# Substitutions in a minibinder against ribosomal protein cS23

The target was the probable small ribosomal subunit protein cS23 from Cyanobacteriota.

Target sequence: MESAVQTKIDSRFVLKVVWLDKDVALAVDYVISKGTSPLTPYYFWPRSDAWQELKDELDKKNWITDHEKIELLNQATEVINFWQEKGRVTSMLQAQQKFPSVVFSGTN

Starting binder sequence: GKEEAFLIMDILREVVAGAPSVRNKEMGLQVVEELLEKYRASGKITEEEYRELYSHYKELKDYLEIHGGFPESFVRKYRRLHLEYQEAAAQ

The predicted pose of the binder on its target:
Amino acid sequence: MESAVQTKIDSRFVLKVVWLDKDVALAVDYVISKGTSPLTPYYFWPRSDAWQELKDELDKKNWITDHEKIELLNQATEVINFWQEKGRVTSMLQAQQKFPSVVFSGTN
Amino acid sequence: GKEEAFLIMDILREVVAGAPSVRNKEMGLQVVEELLEKYRASGKITEEEYRELYSHYKELKDYLEIHGGFPESFVRKYRRLHLEYQEAAAQ
């Protein structure tokens, strides 16, 4: 991000996460004027390779740029890593604080 | 409460409406079953909420097992249910 007049990056997409005890579910929504619209289904980590499934689904959509896909997938990686950090108990509230641009739901 | 019930319905609607494999749909239903039992046992949903949500879960599970997917009528039904649960949670 290199612009003297730009203080934020607007995104057409938002990562949506369901924070659960046994899984973290990942989906991407498309941002619209009055909210969001689902773009992908939920993929459940670690029950499946949710990161790869999300990537494959985003790759089917030619109109999504490589930079947008990379940004979303990097966010997904960071969320998964935070959810499964060894030797600690994380909460959805802590995740919300760490990832303010991600929409969380689920259980604390 | 109503937030937990809506979370379950949100997952059910995505199972119906998403384009993922049968395996992905089955995983979503497994998650719903686990949440239903957890929230019932912990008192986070009422017995009435449990019975309603379980019946929806069971409908989708049985249908998927037989047909391997969902008809457009289920997409419309679960879209409507999703709105109803969302409104209930917003009160």
């Amino acid at each position: 991000m290199e612009s003297a007049v730009q203080t934020k990056i607007d995104s057409r997409f938002v990562l949506k996460v369901v924070w659960l005890d046994k899984d973290v579910a990942l989906a991407v929504d498309y941002v619209i004027s009055k909210g969001t619209s689902p773009l992908t289904p939920y993929y459940f980590w670690p029950r499946s390779d949710a990161w790869q499934e999300l990537k494959d689904e985003l790759d089917k959509k030619n109109w999504i740029t490589d930079h947008e896909k990379i940004e979303l997938l990097n966010q997904a990686t960071e969320v998964i890593n935070f959810w499964q950090e060894k030797g600690r108990v994380t909460s959805m509230l802590q995740a919300q604080q760490k990832f303010p641009s991600v929409v969380f739901s689920g259980t604390n | 409460g109503k937030e937990e019930a809506f979370l379950i319905m949100d997952i059910l609607r995505e199972v119906v409406a998403g384009a993922p494999s049968v395996r992905n749909k089955e995983m979503g239903l497994q998650v719903v079953e686990e949440l239903l039992e957890k929230y019932r046992a912990s008192g986070k949903i009422t017995e009435e909420e449990y019975r309603e949500l379980y019946s929806h879960y069971k409908e989708l599970k049985d249908y998927l097992e037989i047909h391997g997917g969902f008809p457009e009528s289920f997409v419309r039904k679960y879209r409507r249910l999703h709105l109803e649960y969302q409104e209930a949670a917003a009160q």

All structures and outcomes described here were predicted computationally, and none was tested by experiment.

## 1. E34->D

The first variant shortened binder E34, on helix 2, which formed a salt bridge with target R47 and lay near target D23. Predicted affinity increased greatly, and the variant became the current lead. D34 made no persistent contact. Relief of repulsion from target D23 may have outweighed the lost salt bridge, although packing also changed: binder M27 gained contact with target F44, and binder V31 with target L20.

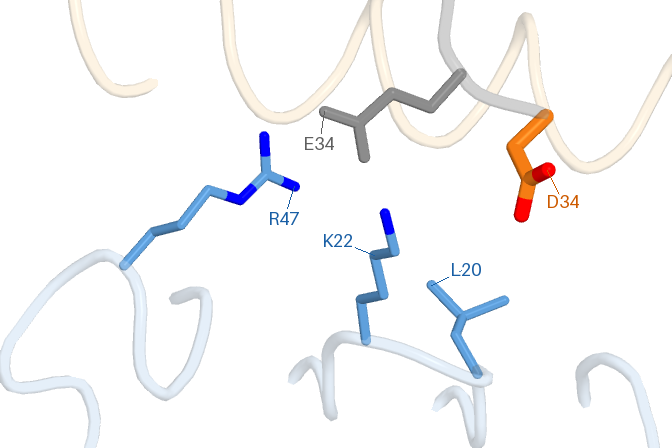
E34->D, with the old side chain in gray, the new one in orange, and target L20, K22 and R47 in blue. The close-ups each come from a single predicted structure, whose polar contacts are dashed; the description keeps to bonds found in a majority of the models.

## 2. D10->Y

Binder D10, on helix 1, formed a salt bridge with target K16 and a hydrogen bond with target Y42. Tyrosine here was predicted to destabilize the complex and was not kept. It hydrogen-bonded to Y42 and rested against it, but could not pair with the charge of K16, a likely cause of the decline.

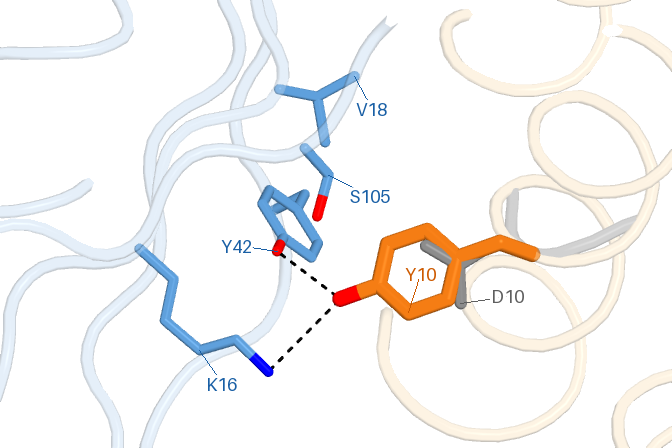
D10->Y near target K16, V18, Y42 and S105, with the old binder superposed on the new pose.

## 3. S73->E

Binder S73, on helix 4, had no lasting contact with the target. Glutamate left predicted affinity essentially unchanged, and the current lead stood. The new side chain was presumably too distant for its charge to matter.

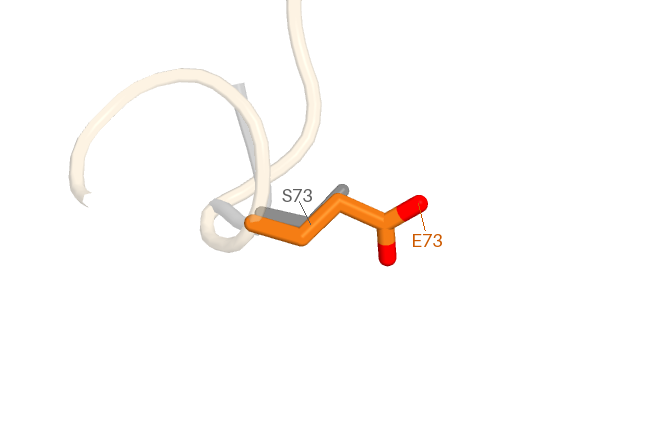
S73->E, with no target residue near enough to be drawn.

## 4. M27->A

Alanine replaced binder M27, which lay against target F44 and R47 from helix 2. Predicted affinity decreased sharply, so methionine stayed. A27 still touched both residues, but a methyl group probably covered too little of the aromatic ring and the arginine's hydrocarbon stem. The hydrogen bond from binder Q30 to target R47 also disappeared.

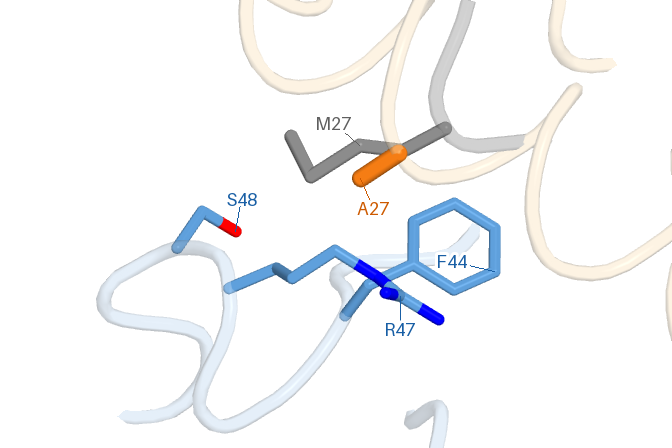
M27->A beside target F44, R47 and S48.

## 5. G18->Y

Binder G18, on helix 1, only grazed target P41. Substituting tyrosine decreased predicted affinity, and the variant was set aside. The ring reached target P38 and P41, but binder R13 lost its contact with P38, and binder Q30 its hydrogen bond to target R47. The added bulk may have displaced existing interactions.

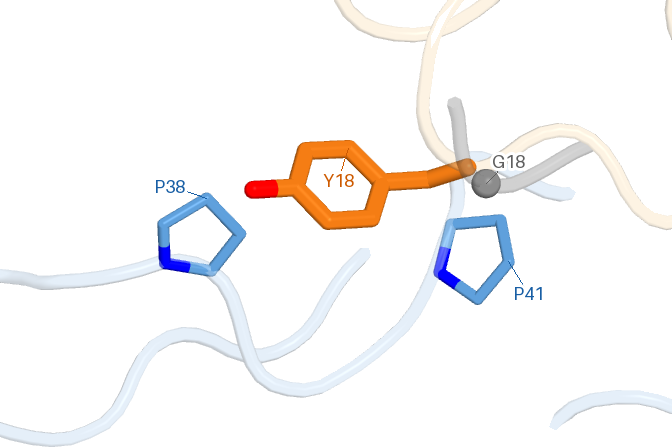
G18->Y with target P38 and P41.

## 6. I11->W

On helix 1, binder I11 rested against target Y42. Tryptophan was predicted to destabilize the complex severely and was not adopted. The binder could no longer be placed reliably, so new contacts could not be assigned. The indole was plausibly too large for the space that isoleucine occupied.

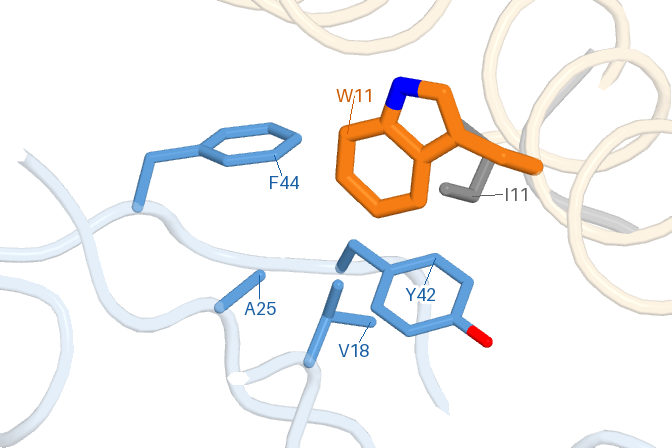
I11->W laid onto the earlier design's pose, with target V18, A25, Y42 and F44.

## 7. D10->L/Q86->N

This variant replaced binder D10, the partner of target K16 and Y42, and shortened binder Q86 on helix 4, which then had no persistent contact. Predicted affinity decreased steeply, and neither substitution was kept. The binder shifted, L10 merely brushed target V18 and S105, and N86 remained unengaged. Although not isolated here, loss of the aspartate was the likelier cause, in line with D10->Y.

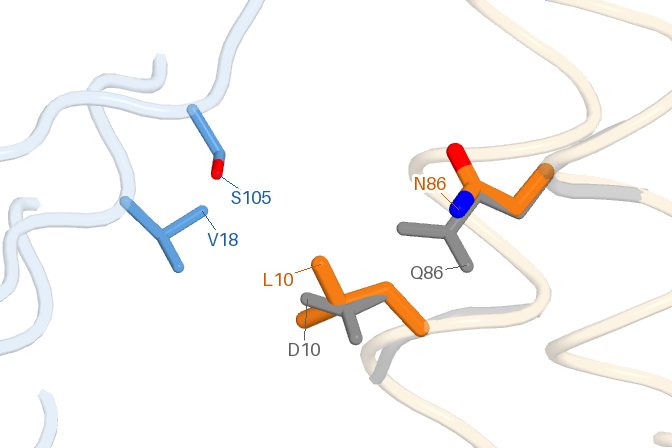
D10->L/Q86->N with target V18 and S105, the old binder overlaid on the new pose.

## 8. R13->Y/M27->F

Aromatic residues replaced binder R13, which touched target P38 from helix 1, and binder M27, which covered target F44 and R47. The pair was predicted to stabilize the complex and entered the current lead. Y13 touched P38 lightly, while F27 kept the partners of methionine. A rigid ring may have suited that patch, or removing a positive charge near target K16 may have helped; the two contributions were not separated.

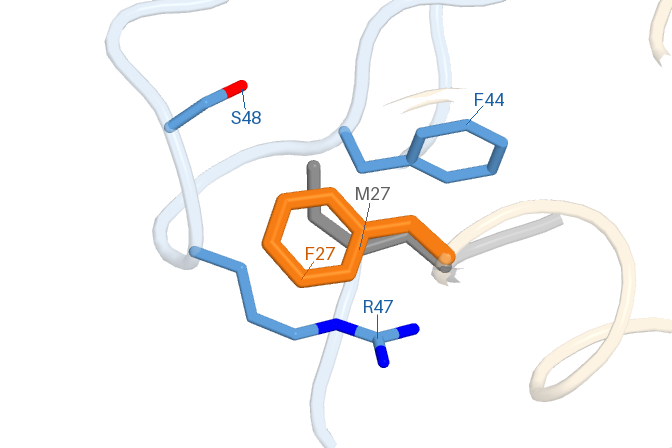
M27->F with target F44, R47 and S48.

## 9. R23->M/L35->E

Both substitutions fell on helix 2, where binder R23 hydrogen-bonded to the backbone of target R47 and binder L35 lay against target L20 and G106. A large decrease in predicted affinity followed, and the current lead was retained. No dependable binding arrangement emerged. Placing a carboxylate against nonpolar L20 was a plausible cause, since burying a charge strips it of water, but this variant alone could not establish that.

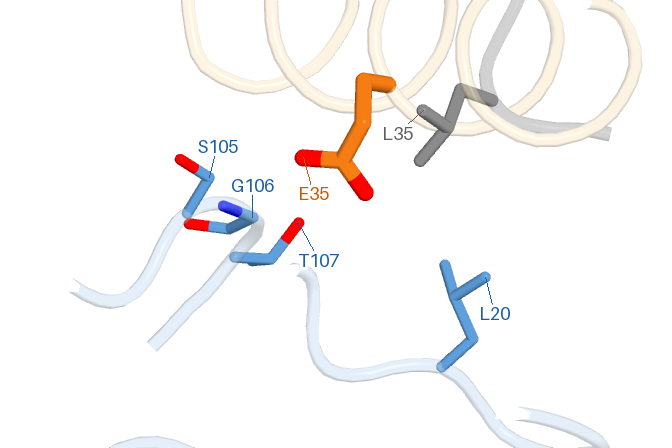
L35->E with target L20, S105, G106 and T107.

## 10. E14->R

This substitution reversed the charge of binder E14, which leaned on target P41 and Y42 from helix 1. Predicted affinity increased, and the arginine was carried forward. R14 kept those contacts, reached target P38, formed a salt bridge with target D29 and hydrogen-bonded to the backbone of target T40. These gains apparently outweighed the nearby positive charge of target K16 and some lost packing at target G106 and T107.

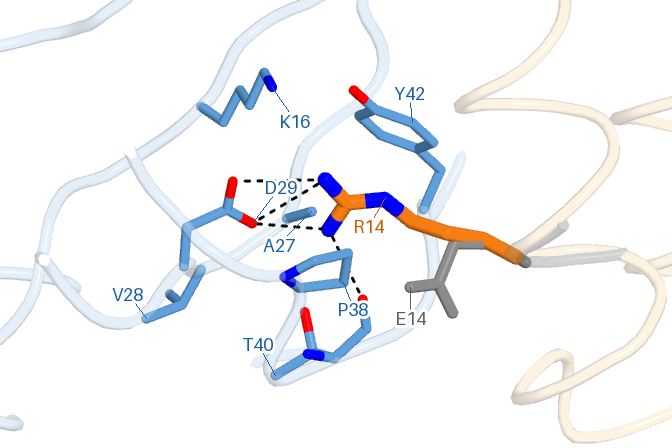
E14->R among target K16, D29, P38, T40 and Y42.

## 11. L7->V/F27->I

Smaller, branched residues replaced binder L7, which contacted target V18 and S105 from helix 1, and binder F27, which contacted target F44 and R47. Predicted affinity was about the same, and the current lead remained. V7 retained only S105, whereas I27 kept both partners. Both sites seemed to tolerate another hydrophobic side chain, though opposing effects could have cancelled.

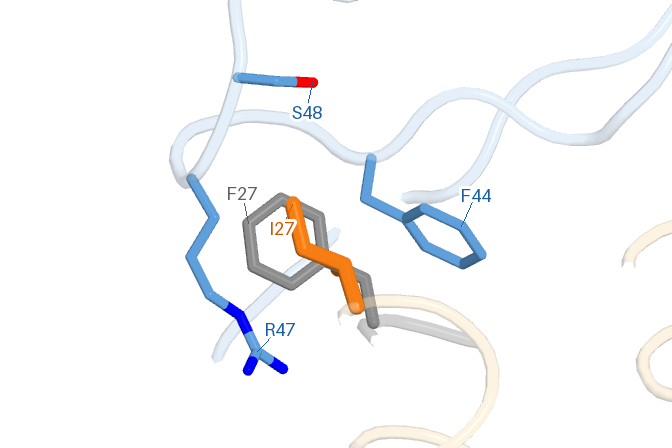
F27->I beside target F44, R47 and S48.

## 12. R23->E

Glutamate replaced binder R23, a hydrogen-bond donor to the backbone of target R47. The substitution was predicted neither to stabilize nor to destabilize the complex appreciably, and was not retained. E23 made no lasting contact, suggesting that the hydrogen bond contributed little.

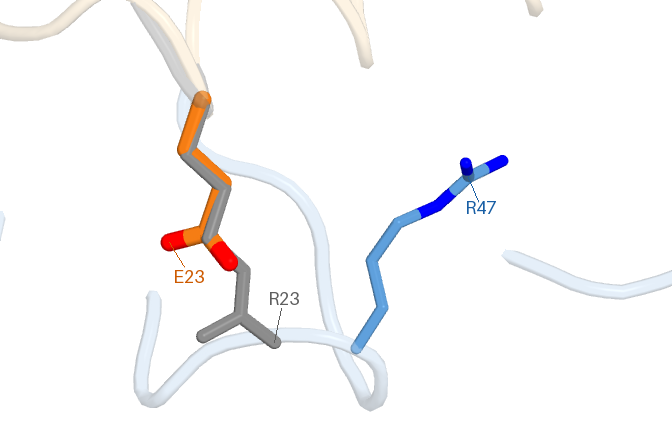
R23->E with target R47.

## 13. F27->Q/V31->D

Polar residues replaced binder F27, on target F44 and R47, and its helix 2 neighbor V31, on target L20 and F44. Together they were predicted to destabilize the complex strongly, and both were discarded. The binder's position became too uncertain to read contacts from. An amide and a carboxylate probably made poor cover for this nonpolar surface, although their separate effects were unknown.

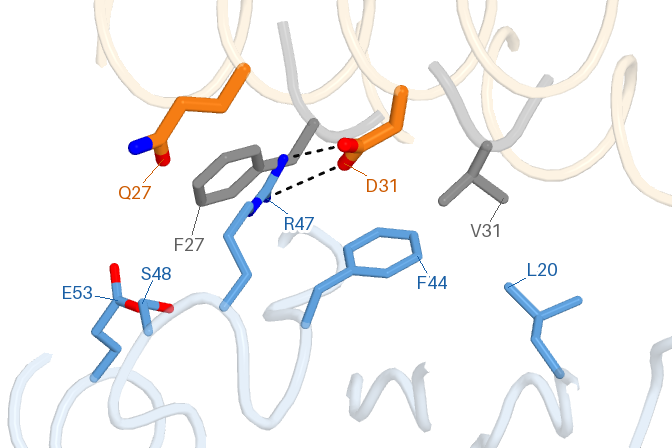
F27->Q/V31->D with target L20, F44, R47, S48 and E53.

## 14. R23->T

Binder R23, with its hydrogen bond to the backbone of target R47, was next changed to threonine. Predicted affinity held roughly level, and arginine stayed. Like glutamate, T23 had no regular partner on the target. This tolerance pointed to L35->E as the more likely source of the decrease in variant 9.

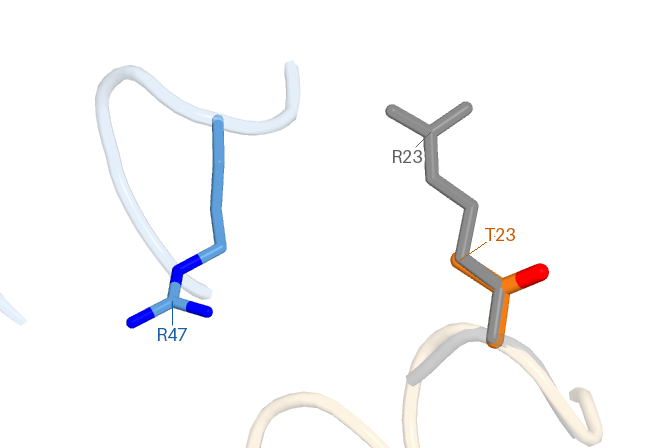
R23->T with target R47.

## 15. L7->Y/N24->E

This variant enlarged binder L7, which sat on target V18 and S105, and put a charge at binder N24 on helix 2, which hydrogen-bonded to the backbone of target Y42. Predicted affinity decreased greatly, leaving the current lead in place. Y7 kept only S105, E24 lost the hydrogen bond and lay near target E53, and binder P20 parted from target P41 and Y43. Repulsion between the glutamates, the missing bond or a poorly fitting tyrosine could each have contributed.

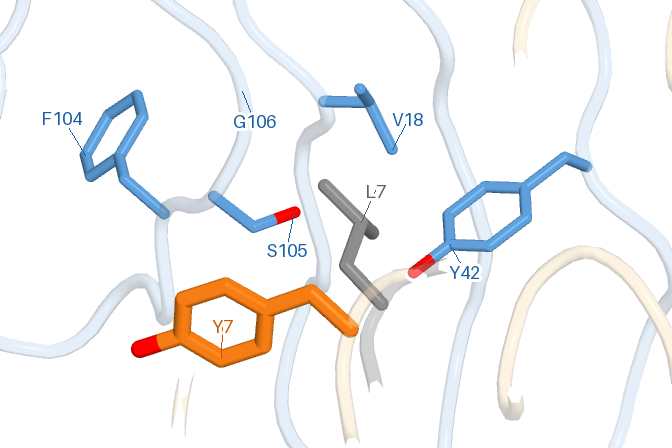
L7->Y with target V18, Y42, F104, S105 and G106.

## 16. F6->A

Binder F6, on helix 1, made only glancing contact with target K16. Truncation to alanine had little effect on predicted affinity and was not carried forward. A6 had no persistent contact, and a hydrogen bond from binder Q86 to the backbone of target T36 was lost. Neither the ring nor that bond appeared important.

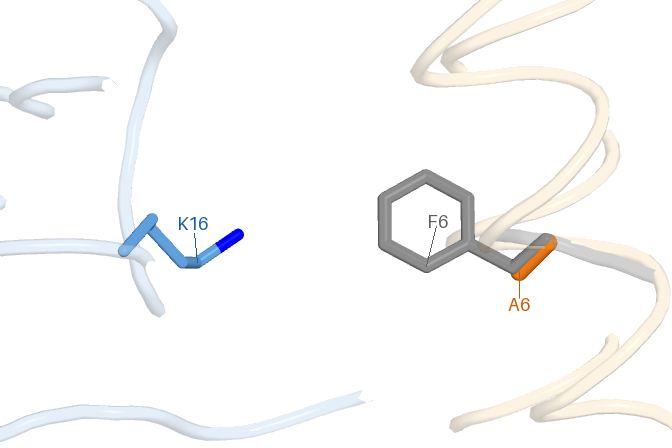
F6->A with target K16.

## The best design and what the predictions favored

Variant 10 ranked highest overall. It carried R13->Y/E14->R/M27->F/E34->D, with a confidently modelled interface and a predicted affinity far above that of the starting binder.

Final binder sequence: GKEEAFLIMDILYRVVAGAPSVRNKEFGLQVVEDLLEKYRASGKITEEEYRELYSHYKELKDYLEIHGGFPESFVRKYRRLHLEYQEAAAQ

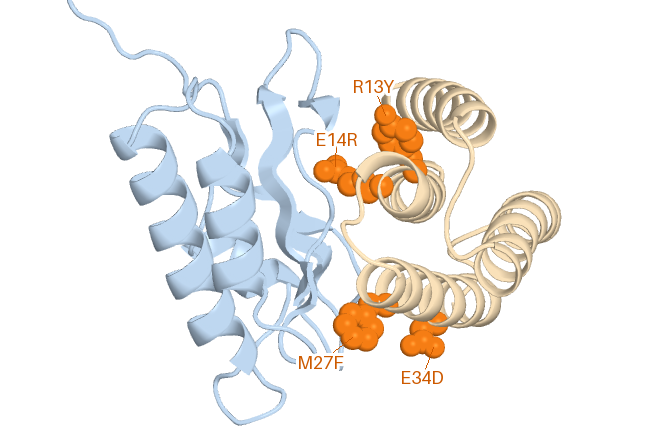
The whole final complex, with the target in pale blue, the binder in pale orange and the side chains that differ from the start as orange spheres.

On binder helix 2, the predictions favored hydrophobic cover for target L20, F44 and R47: a substantial side chain such as phenylalanine or isoleucine at position 27, valine at 31 and leucine at 35. Aspartate was much preferred to glutamate at binder position 34. Binder N24 and Q30 supplied hydrogen bonds to the backbone of target Y42 and to target R47, respectively, although neither was varied alone.

On binder helix 1, they favored complementary charges, with aspartate at 10 for target K16 and arginine at 14 for target D29, alongside medium-sized aliphatic residues at 7 and 11. Tyrosine at 13 was assessed only together with phenylalanine at 27. Binder positions 6, 23 and 73 tolerated the single substitutions tried.

The predictions argued against removing the binder's carboxylate at 10, placing large aromatic residues at 11 or 18, and shrinking 27 to alanine. On the less direct evidence of paired substitutions, they also disfavored acidic residues at binder positions 24, 31 and 35, which faced either a like charge or a nonpolar surface on the target.